# Reshaping a minibinder against profilin

Our target was profilin, a small actin-binding protein of animals. The site was a stretch of exposed β-strands with neighboring loops and helices, offering hydrophobic side chains, free backbone groups and several charges.

Target sequence: MSWQTYVDTNLVGTGNVSKAAIIATGNGALWAKSGDFNLSEEEAGNIAKNISNPSSFQAAGAKVEKEKYIFLRAKEDDGPVVYMKKGESGMCIVKCTQCILVGLYNPPIQPGNCNNVVEKLGEYLRNSGY

Starting binder, 83 residues: SKEEEEYEEKFQKAFSLLHKLVTILVKKARKASGIKLGKKEADEFDGDIVYNIMHNAYDVMELMNIKELDKLIAFVKKELAKQ

In silico complex, binder last:
Amino acid sequence: MSWQTYVDTNLVGTGNVSKAAIIATGNGALWAKSGDFNLSEEEAGNIAKNISNPSSFQAAGAKVEKEKYIFLRAKEDDGPVVYMKKGESGMCIVKCTQCILVGLYNPPIQPGNCNNVVEKLGEYLRNSGY
Amino acid sequence: SKEEEEYEEKFQKAFSLLHKLVTILVKKARKASGIKLGKKEADEFDGDIVYNIMHNAYDVMELMNIKELDKLIAFVKKELAKQ
């Protein structure tokens, strides 16, 4: 299964993720993204740099599509997993071994449904060695 | 704009400081209550509570202007210094 298929089917295609990307650990190089997700190289790189120390998001937040998201929580033992909020929207970031999943939600998607979808794929990819 | 950037910076600063204070207070309240949990279960217990509190705090803070955010920053810094 291609990286684009994971984004299109297992993330966006569930109906619980509005936009998604898979980026490389370390430098944030793009592996795949949903077609209208305007994640810049700088934004992806900053996520990749900070995800291994998720408390860094607490001080500075993260920008995605030039919009600032604010830190809500990290689950350190789960990869880590980071939840962030922007108004009624938000994002879930899951670090795997070789890649990082970024999923955005907008209304009417419930935050927990997006988080569950992104975390489920993250667990699968991590267990597969990615 | 310059005004939007100033608001966003103050909002982020206030939120980050409040998040730190709430995390400390939730942990203290759990310990005072006598609930006995292992380290992982305690971190998850506290994390769930903090997450829910901060989700709601975000919505309230969106109603604040810059002056109110400045007062919140000052208050939270004072309370953090007591910890």

All structures and binding effects here came from computation rather than measurement.

At the start, binder helix 1 laid F11 and F15 against profilin's I70, while Q12, S16 and H19 hydrogen-bonded to the target backbone. On helix 2, Y51, H55 and Y58 covered the strands, and D48 and D59 formed salt bridges with profilin's R73 and K85. Each mutant was built from the running best and compared with it.

## H19->W/G47->Y

Our first mutant, H19->W/G47->Y, was predicted to be deleterious. Tryptophan traded H19's hydrogen bond to profilin's L72 backbone for contact with R73, and the tyrosine reached the target's K75 and Y83. The binder shifted, and F11 and F15 left profilin's I70, so the added bulk may have displaced helix 1.

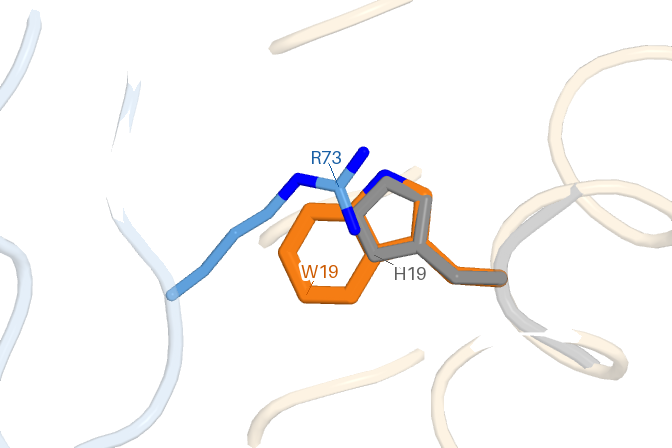
H19->W near profilin's R73, with the old binder overlaid on the new pose; old side chains are gray, new ones orange and target residues blue. Only one of the repeated predictions is pictured each time, with dashes for its possible hydrogen bonds; a bond that most other predictions lack is treated as absent in the text.

## F15->Y/Y58->I

With F15->Y/Y58->I, the modelled interface deteriorated sharply, and no reliable pose emerged. Both original rings had touched profilin's I70, and Y58 had also hydrogen-bonded to the target's G87 backbone. Isoleucine cannot make that side-chain bond, though either mutation could have been responsible.

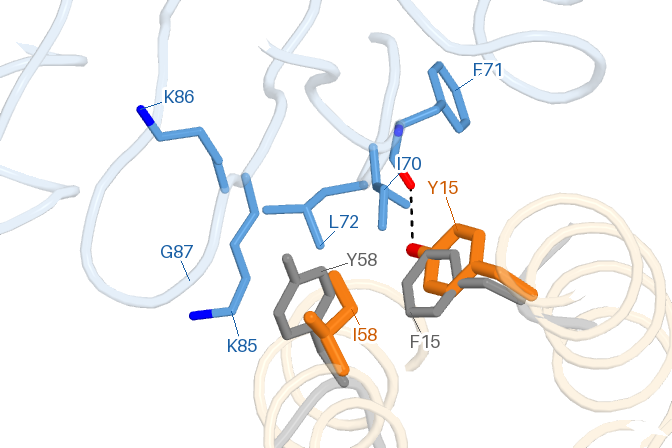
F15->Y/Y58->I near profilin's I70, L72, K85 and G87.

## F11->H/E62->D

F11->H/E62->D was computed to be strongly unfavorable, leaving the binder's placement uncertain. F11 had rested against profilin's I70, whereas E62 only grazed G87. Making a hydrophobic contact more polar seemed the likelier cause, but it was not tested alone.

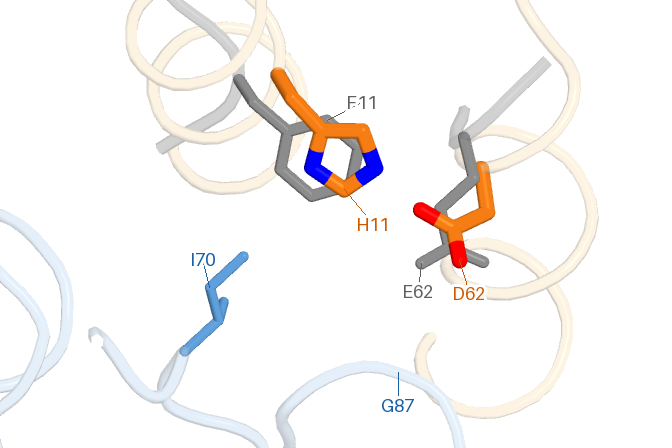
F11->H/E62->D beside profilin's I70 and G87.

## Q12->Y/F15->A

Q12->Y/F15->A was predicted to be neutral, so we kept the starting design. The tyrosine exchanged a hydrogen bond to profilin's A59 backbone for one to the K68 backbone and leaned against I70, which alanine still touched. One ring may have compensated for the removal of the other.

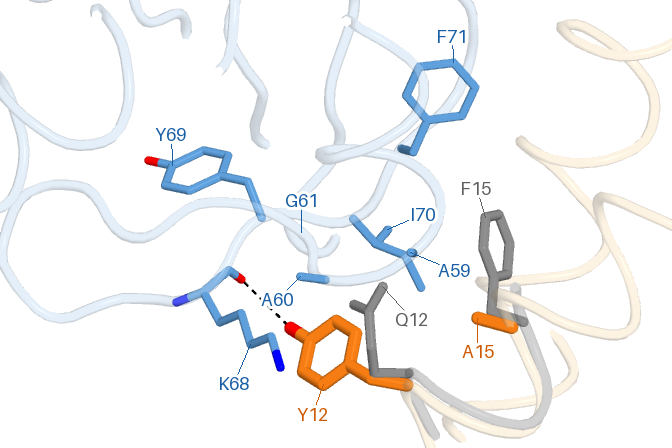
Q12->Y/F15->A near profilin's A59, K68 and I70.

## H19->R/K20->P

Predicted affinity was much lower for H19->R/K20->P, which had no dependable pose. H19 had met profilin's F71 and the L72 backbone, while K20 hardly reached Q58. Arginine may have fitted poorly, or proline, lacking a backbone NH, may have disrupted helix 1.

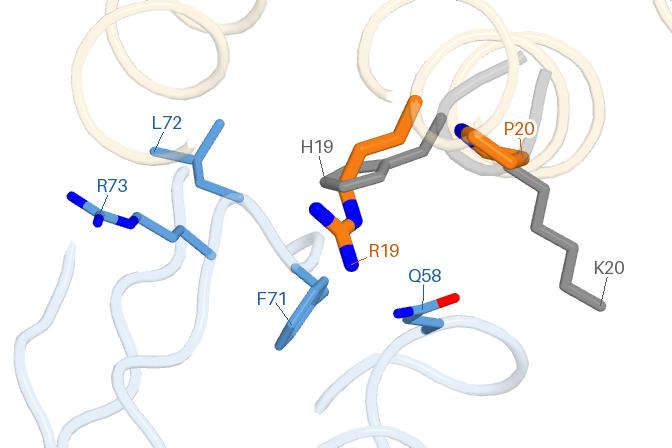
H19->R/K20->P near profilin's Q58, F71 and L72.

## Q12->R/H55->R

The double arginine mutant, Q12->R/H55->R, was computed to be highly unfavorable and could not be placed with confidence. Q12 had bonded to profilin's A59 backbone, and H55 had lain against L72 and K85. Repulsion from the target's nearby K68 and K85 was one plausible explanation.

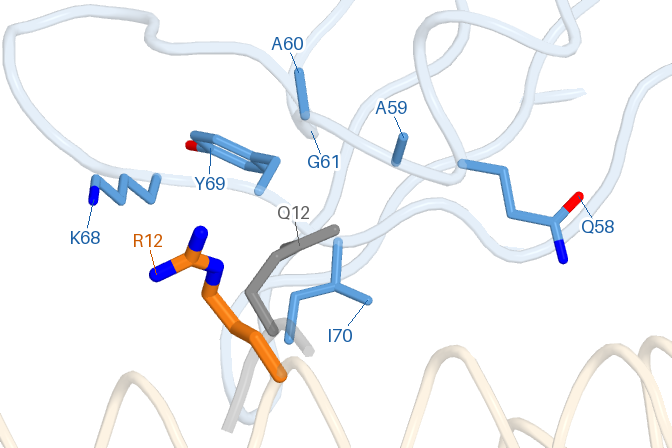
Q12->R near profilin's A59, A60 and K68.

## F15->H

With F15->H alone, the modelled interface improved, giving us a new running best. Histidine kept the contact with profilin's I70. Nearby, the binder's Q12 gained contact with I70 and a hydrogen bond to the G61 backbone, and S16 bonded to the target's Q58 side chain. The smaller ring perhaps let helix 1 settle more snugly.

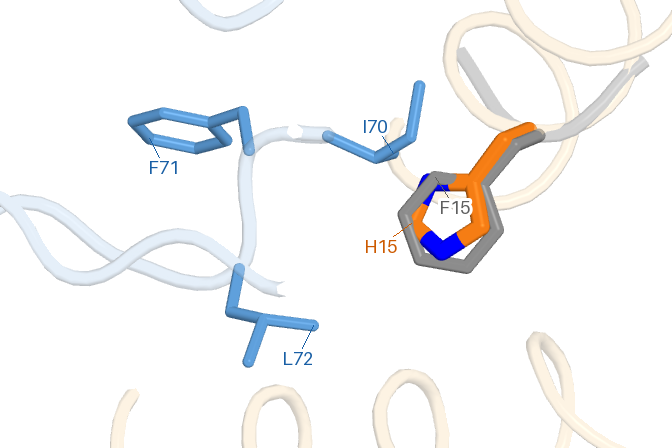
F15->H beside profilin's I70, F71 and L72.

## S16->Q/M54->I

S16->Q/M54->I was predicted to be strongly deleterious, and no convincing complex formed. S16 had been hydrogen-bonding to both the backbone and side chain of profilin's Q58, while M54 only brushed L72. Glutamine may have been too long for that close fit, although the isoleucine could also have contributed.

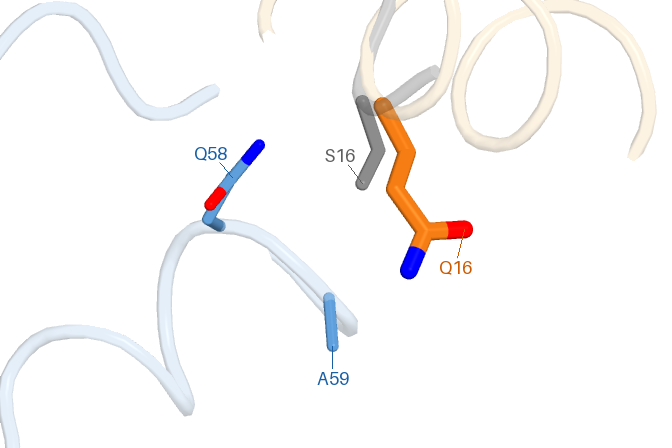
S16->Q beside profilin's Q58 and A59.

## K20->Q/E44->D

Predicted affinity was higher with K20->Q/E44->D, and both mutations were carried forward. Glutamine made less contact with profilin's Q58 than lysine had, and aspartate preserved the hydrogen bond from the binder's backbone to the target's R73. These contacts did not explain the gain.

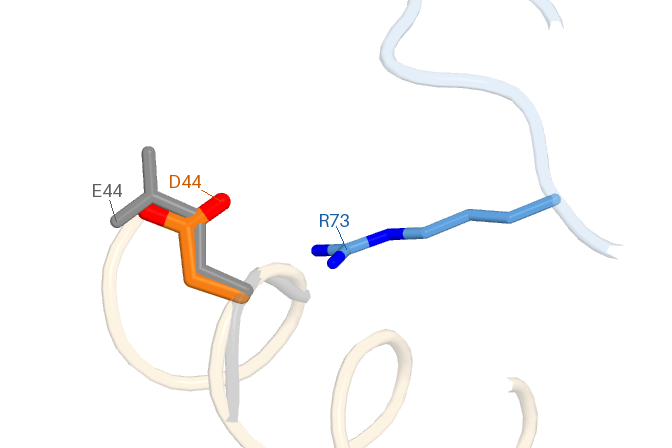
E44->D beside profilin's R73.

## Q12->V/H19->V

The modelled interface deteriorated markedly under Q12->V/H19->V. V12 still touched profilin's A60 and I70 but lacked the hydrogen bonds to the Q58, A59 and G61 backbone, and V19 lost the bond to the L72 backbone. Greasy contact apparently could not replace these polar anchors, though their separate shares stayed unknown.

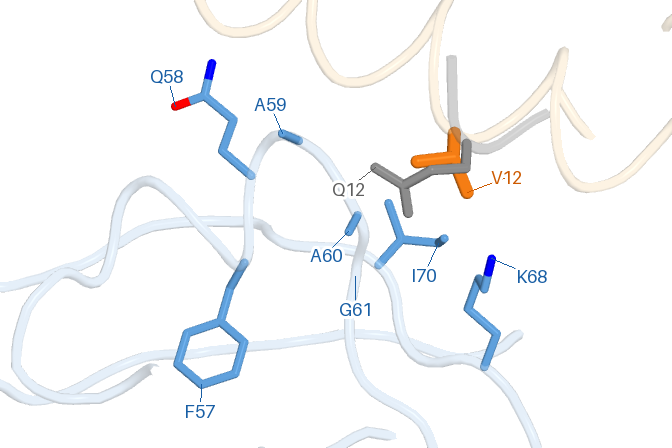
Q12->V near profilin's Q58, A59, A60, G61 and I70.

## Q12->E

The single mutation Q12->E was computed to be very unfavorable. Glutamate formed a salt bridge with profilin's K68 but abandoned the backbone of Q58, A59 and G61. Glutamine's amide can donate hydrogen bonds to backbone carbonyls and a carboxylate cannot, which probably outweighed the new charge pair.

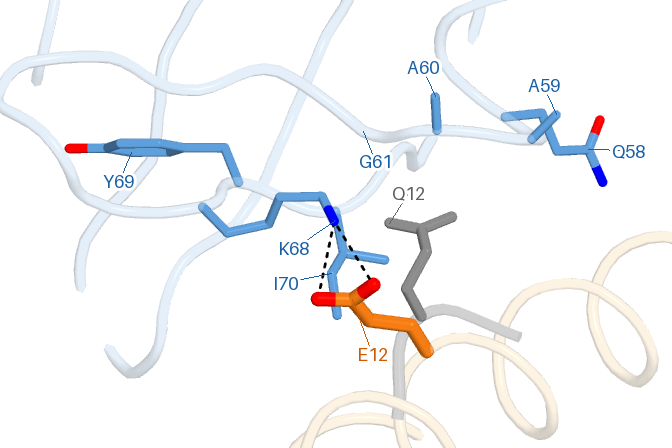
Q12->E near profilin's Q58, A59, G61 and K68.

## G47->Q/D59->N

For G47->Q/D59->N, predicted affinity was far lower. Asparagine reduced the salt bridge with profilin's K85 to a hydrogen bond, though it also removed a like charge near E88. Glutamine pressed against the target's R73, which switched from the binder's D44 backbone to its carboxylate. Either the lost charge pair or crowding could have mattered.

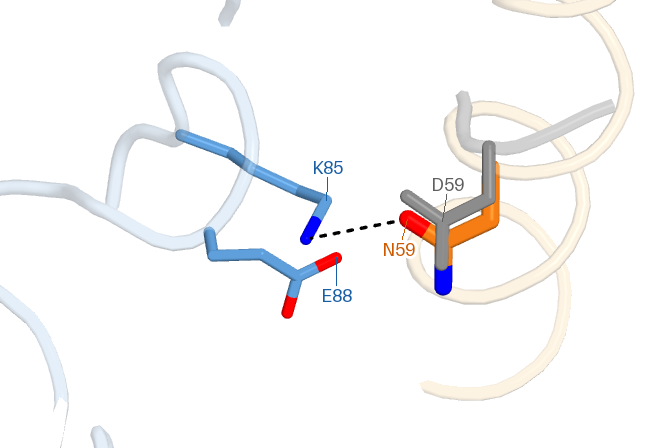
D59->N near profilin's K85 and E88.

## K27->R/H55->S

K27->R/H55->S was predicted to be beneficial and became the running best. Position 27 made no lasting target contact before or after, and serine kept touching profilin's L72 while releasing K85. Salt bridges appeared from the binder's K40 and D44 to the target's D78 and R73. Helix 2 may have seated differently, but neither mutation could be credited alone.

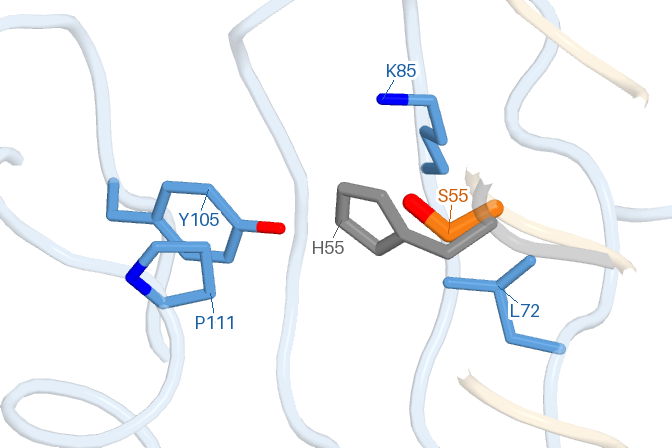
H55->S near profilin's L72 and K85.

## H15->F

The reversion H15->F was computed to be strongly unfavorable. Phenylalanine touched profilin's L72 as well as I70, but the binder's Q12 lost its hold on G61 and I70. This mirrored the earlier swap, supporting the idea that the larger ring hindered its neighbor.

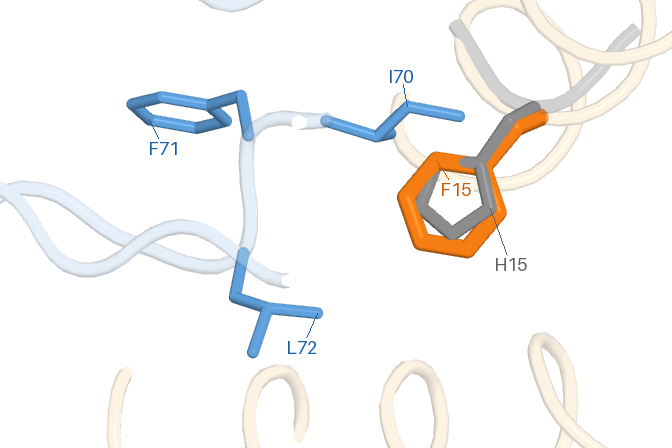
H15->F beside profilin's I70, F71 and L72.

## Y51->M

Y51->M was predicted to be neutral, and tyrosine stayed. Methionine covered the same target residues, L72, R73 and Y83, suggesting that this spot needed nonpolar bulk more than a ring or hydroxyl.

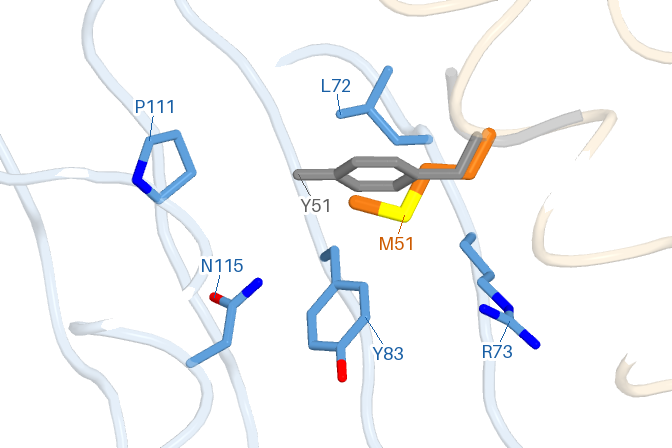
Y51->M near profilin's L72, R73 and Y83.

## S55->Y

Predicted affinity was essentially unchanged by S55->Y, so serine remained. Tyrosine reached beyond profilin's L72 to K85 and P111, while the binder's D44 lost its salt bridge with R73. There was evidently room for a large side chain, without a net benefit.

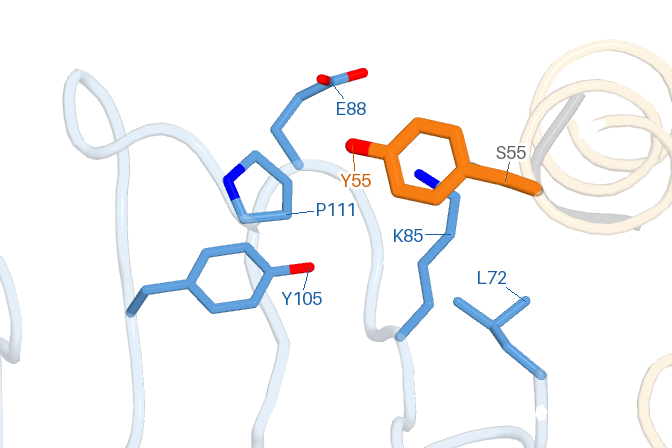
S55->Y near profilin's L72, K85 and P111.

## S16->L

With S16->L, the modelled interface deteriorated severely. Leucine lay against profilin's Q58 and A59 but made none of serine's hydrogen bonds, and the binder's Q12 lost its bonds to the Q58 and G61 backbone. Together with the earlier glutamine mutant, this suggested a position suited to a small polar residue.

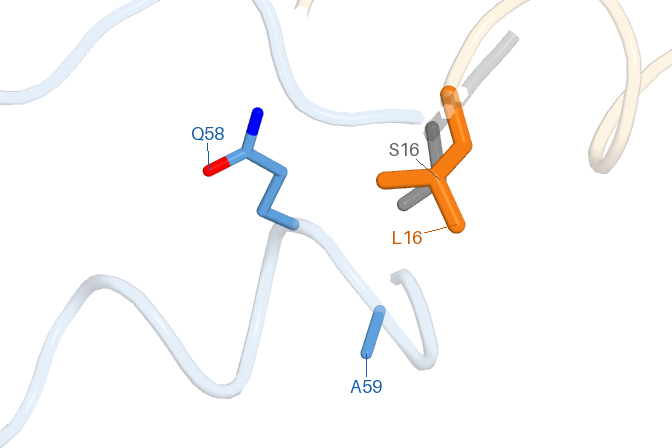
S16->L beside profilin's Q58 and A59.

## Q20->N/E62->N

Q20->N/E62->N was predicted to be deleterious. N20 gained a hydrogen bond to profilin's Q58, and N62 gave up a marginal contact with G87. Meanwhile, the binder's Q12 slipped from the target's G61 and I70, and H19 lost its packing against L72, perhaps costing more than the new bond supplied.

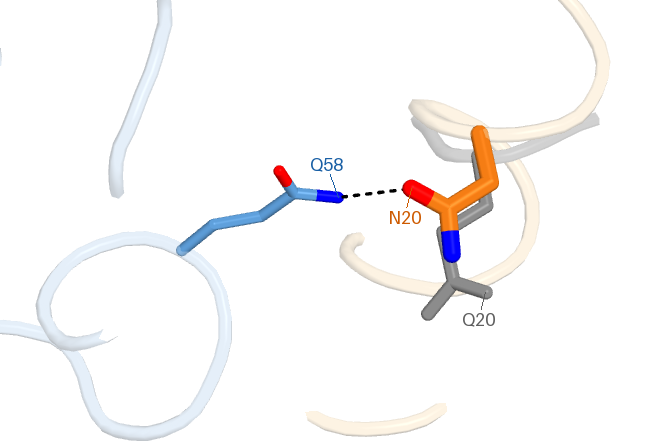
Q20->N beside profilin's Q58.

## The resulting design and its lessons

The overall best carried F15->H/K20->Q/K27->R/E44->D/H55->S. Its interface was modelled with confidence and was predicted to be far more favorable than the starting one.

Final binder: SKEEEEYEEKFQKAHSLLHQLVTILVRKARKASGIKLGKKEADDFDGDIVYNIMSNAYDVMELMNIKELDKLIAFVKKELAKQ

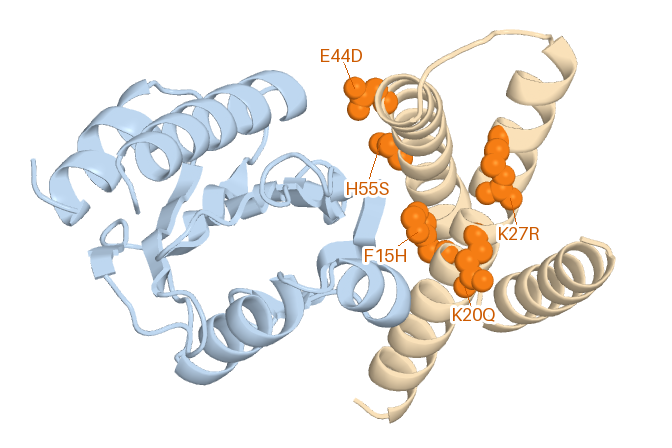
The final complex, with profilin pale blue, the binder pale orange and side chains that differ from the start as orange spheres.

So what did profilin want? On binder helix 1, the predictions favored hydrogen bonding to the target's exposed backbone: an amide at position 12 for Q58, A59 and G61, a small serine at 16 for Q58, and histidine at 19 for L72. Beside profilin's I70, they preferred histidine to phenylalanine at 15. F11 stayed against I70 too, although it was never varied alone.

On helix 2, the favored design covered profilin's L72, R73 and Y83 with tyrosine at 51, where methionine also served, and spanned I70 to G87 with Y58. Position 55 accepted serine or tyrosine. The binder's D44, D48 and D59 met the target's R73 and K85, and its K40 met D78, though none of these pairs was tested in isolation.

The predictions argued most directly against glutamate at binder position 12, phenylalanine at 15 and leucine at 16. From paired mutations, they more tentatively discouraged bulk at 47, proline in helix 1, arginine near the target's lysines, and replacing H19, Y58 or D59. Above all, they favored preserving the hydrogen bonds around profilin's Q58 to G61 over adding contacts at their expense.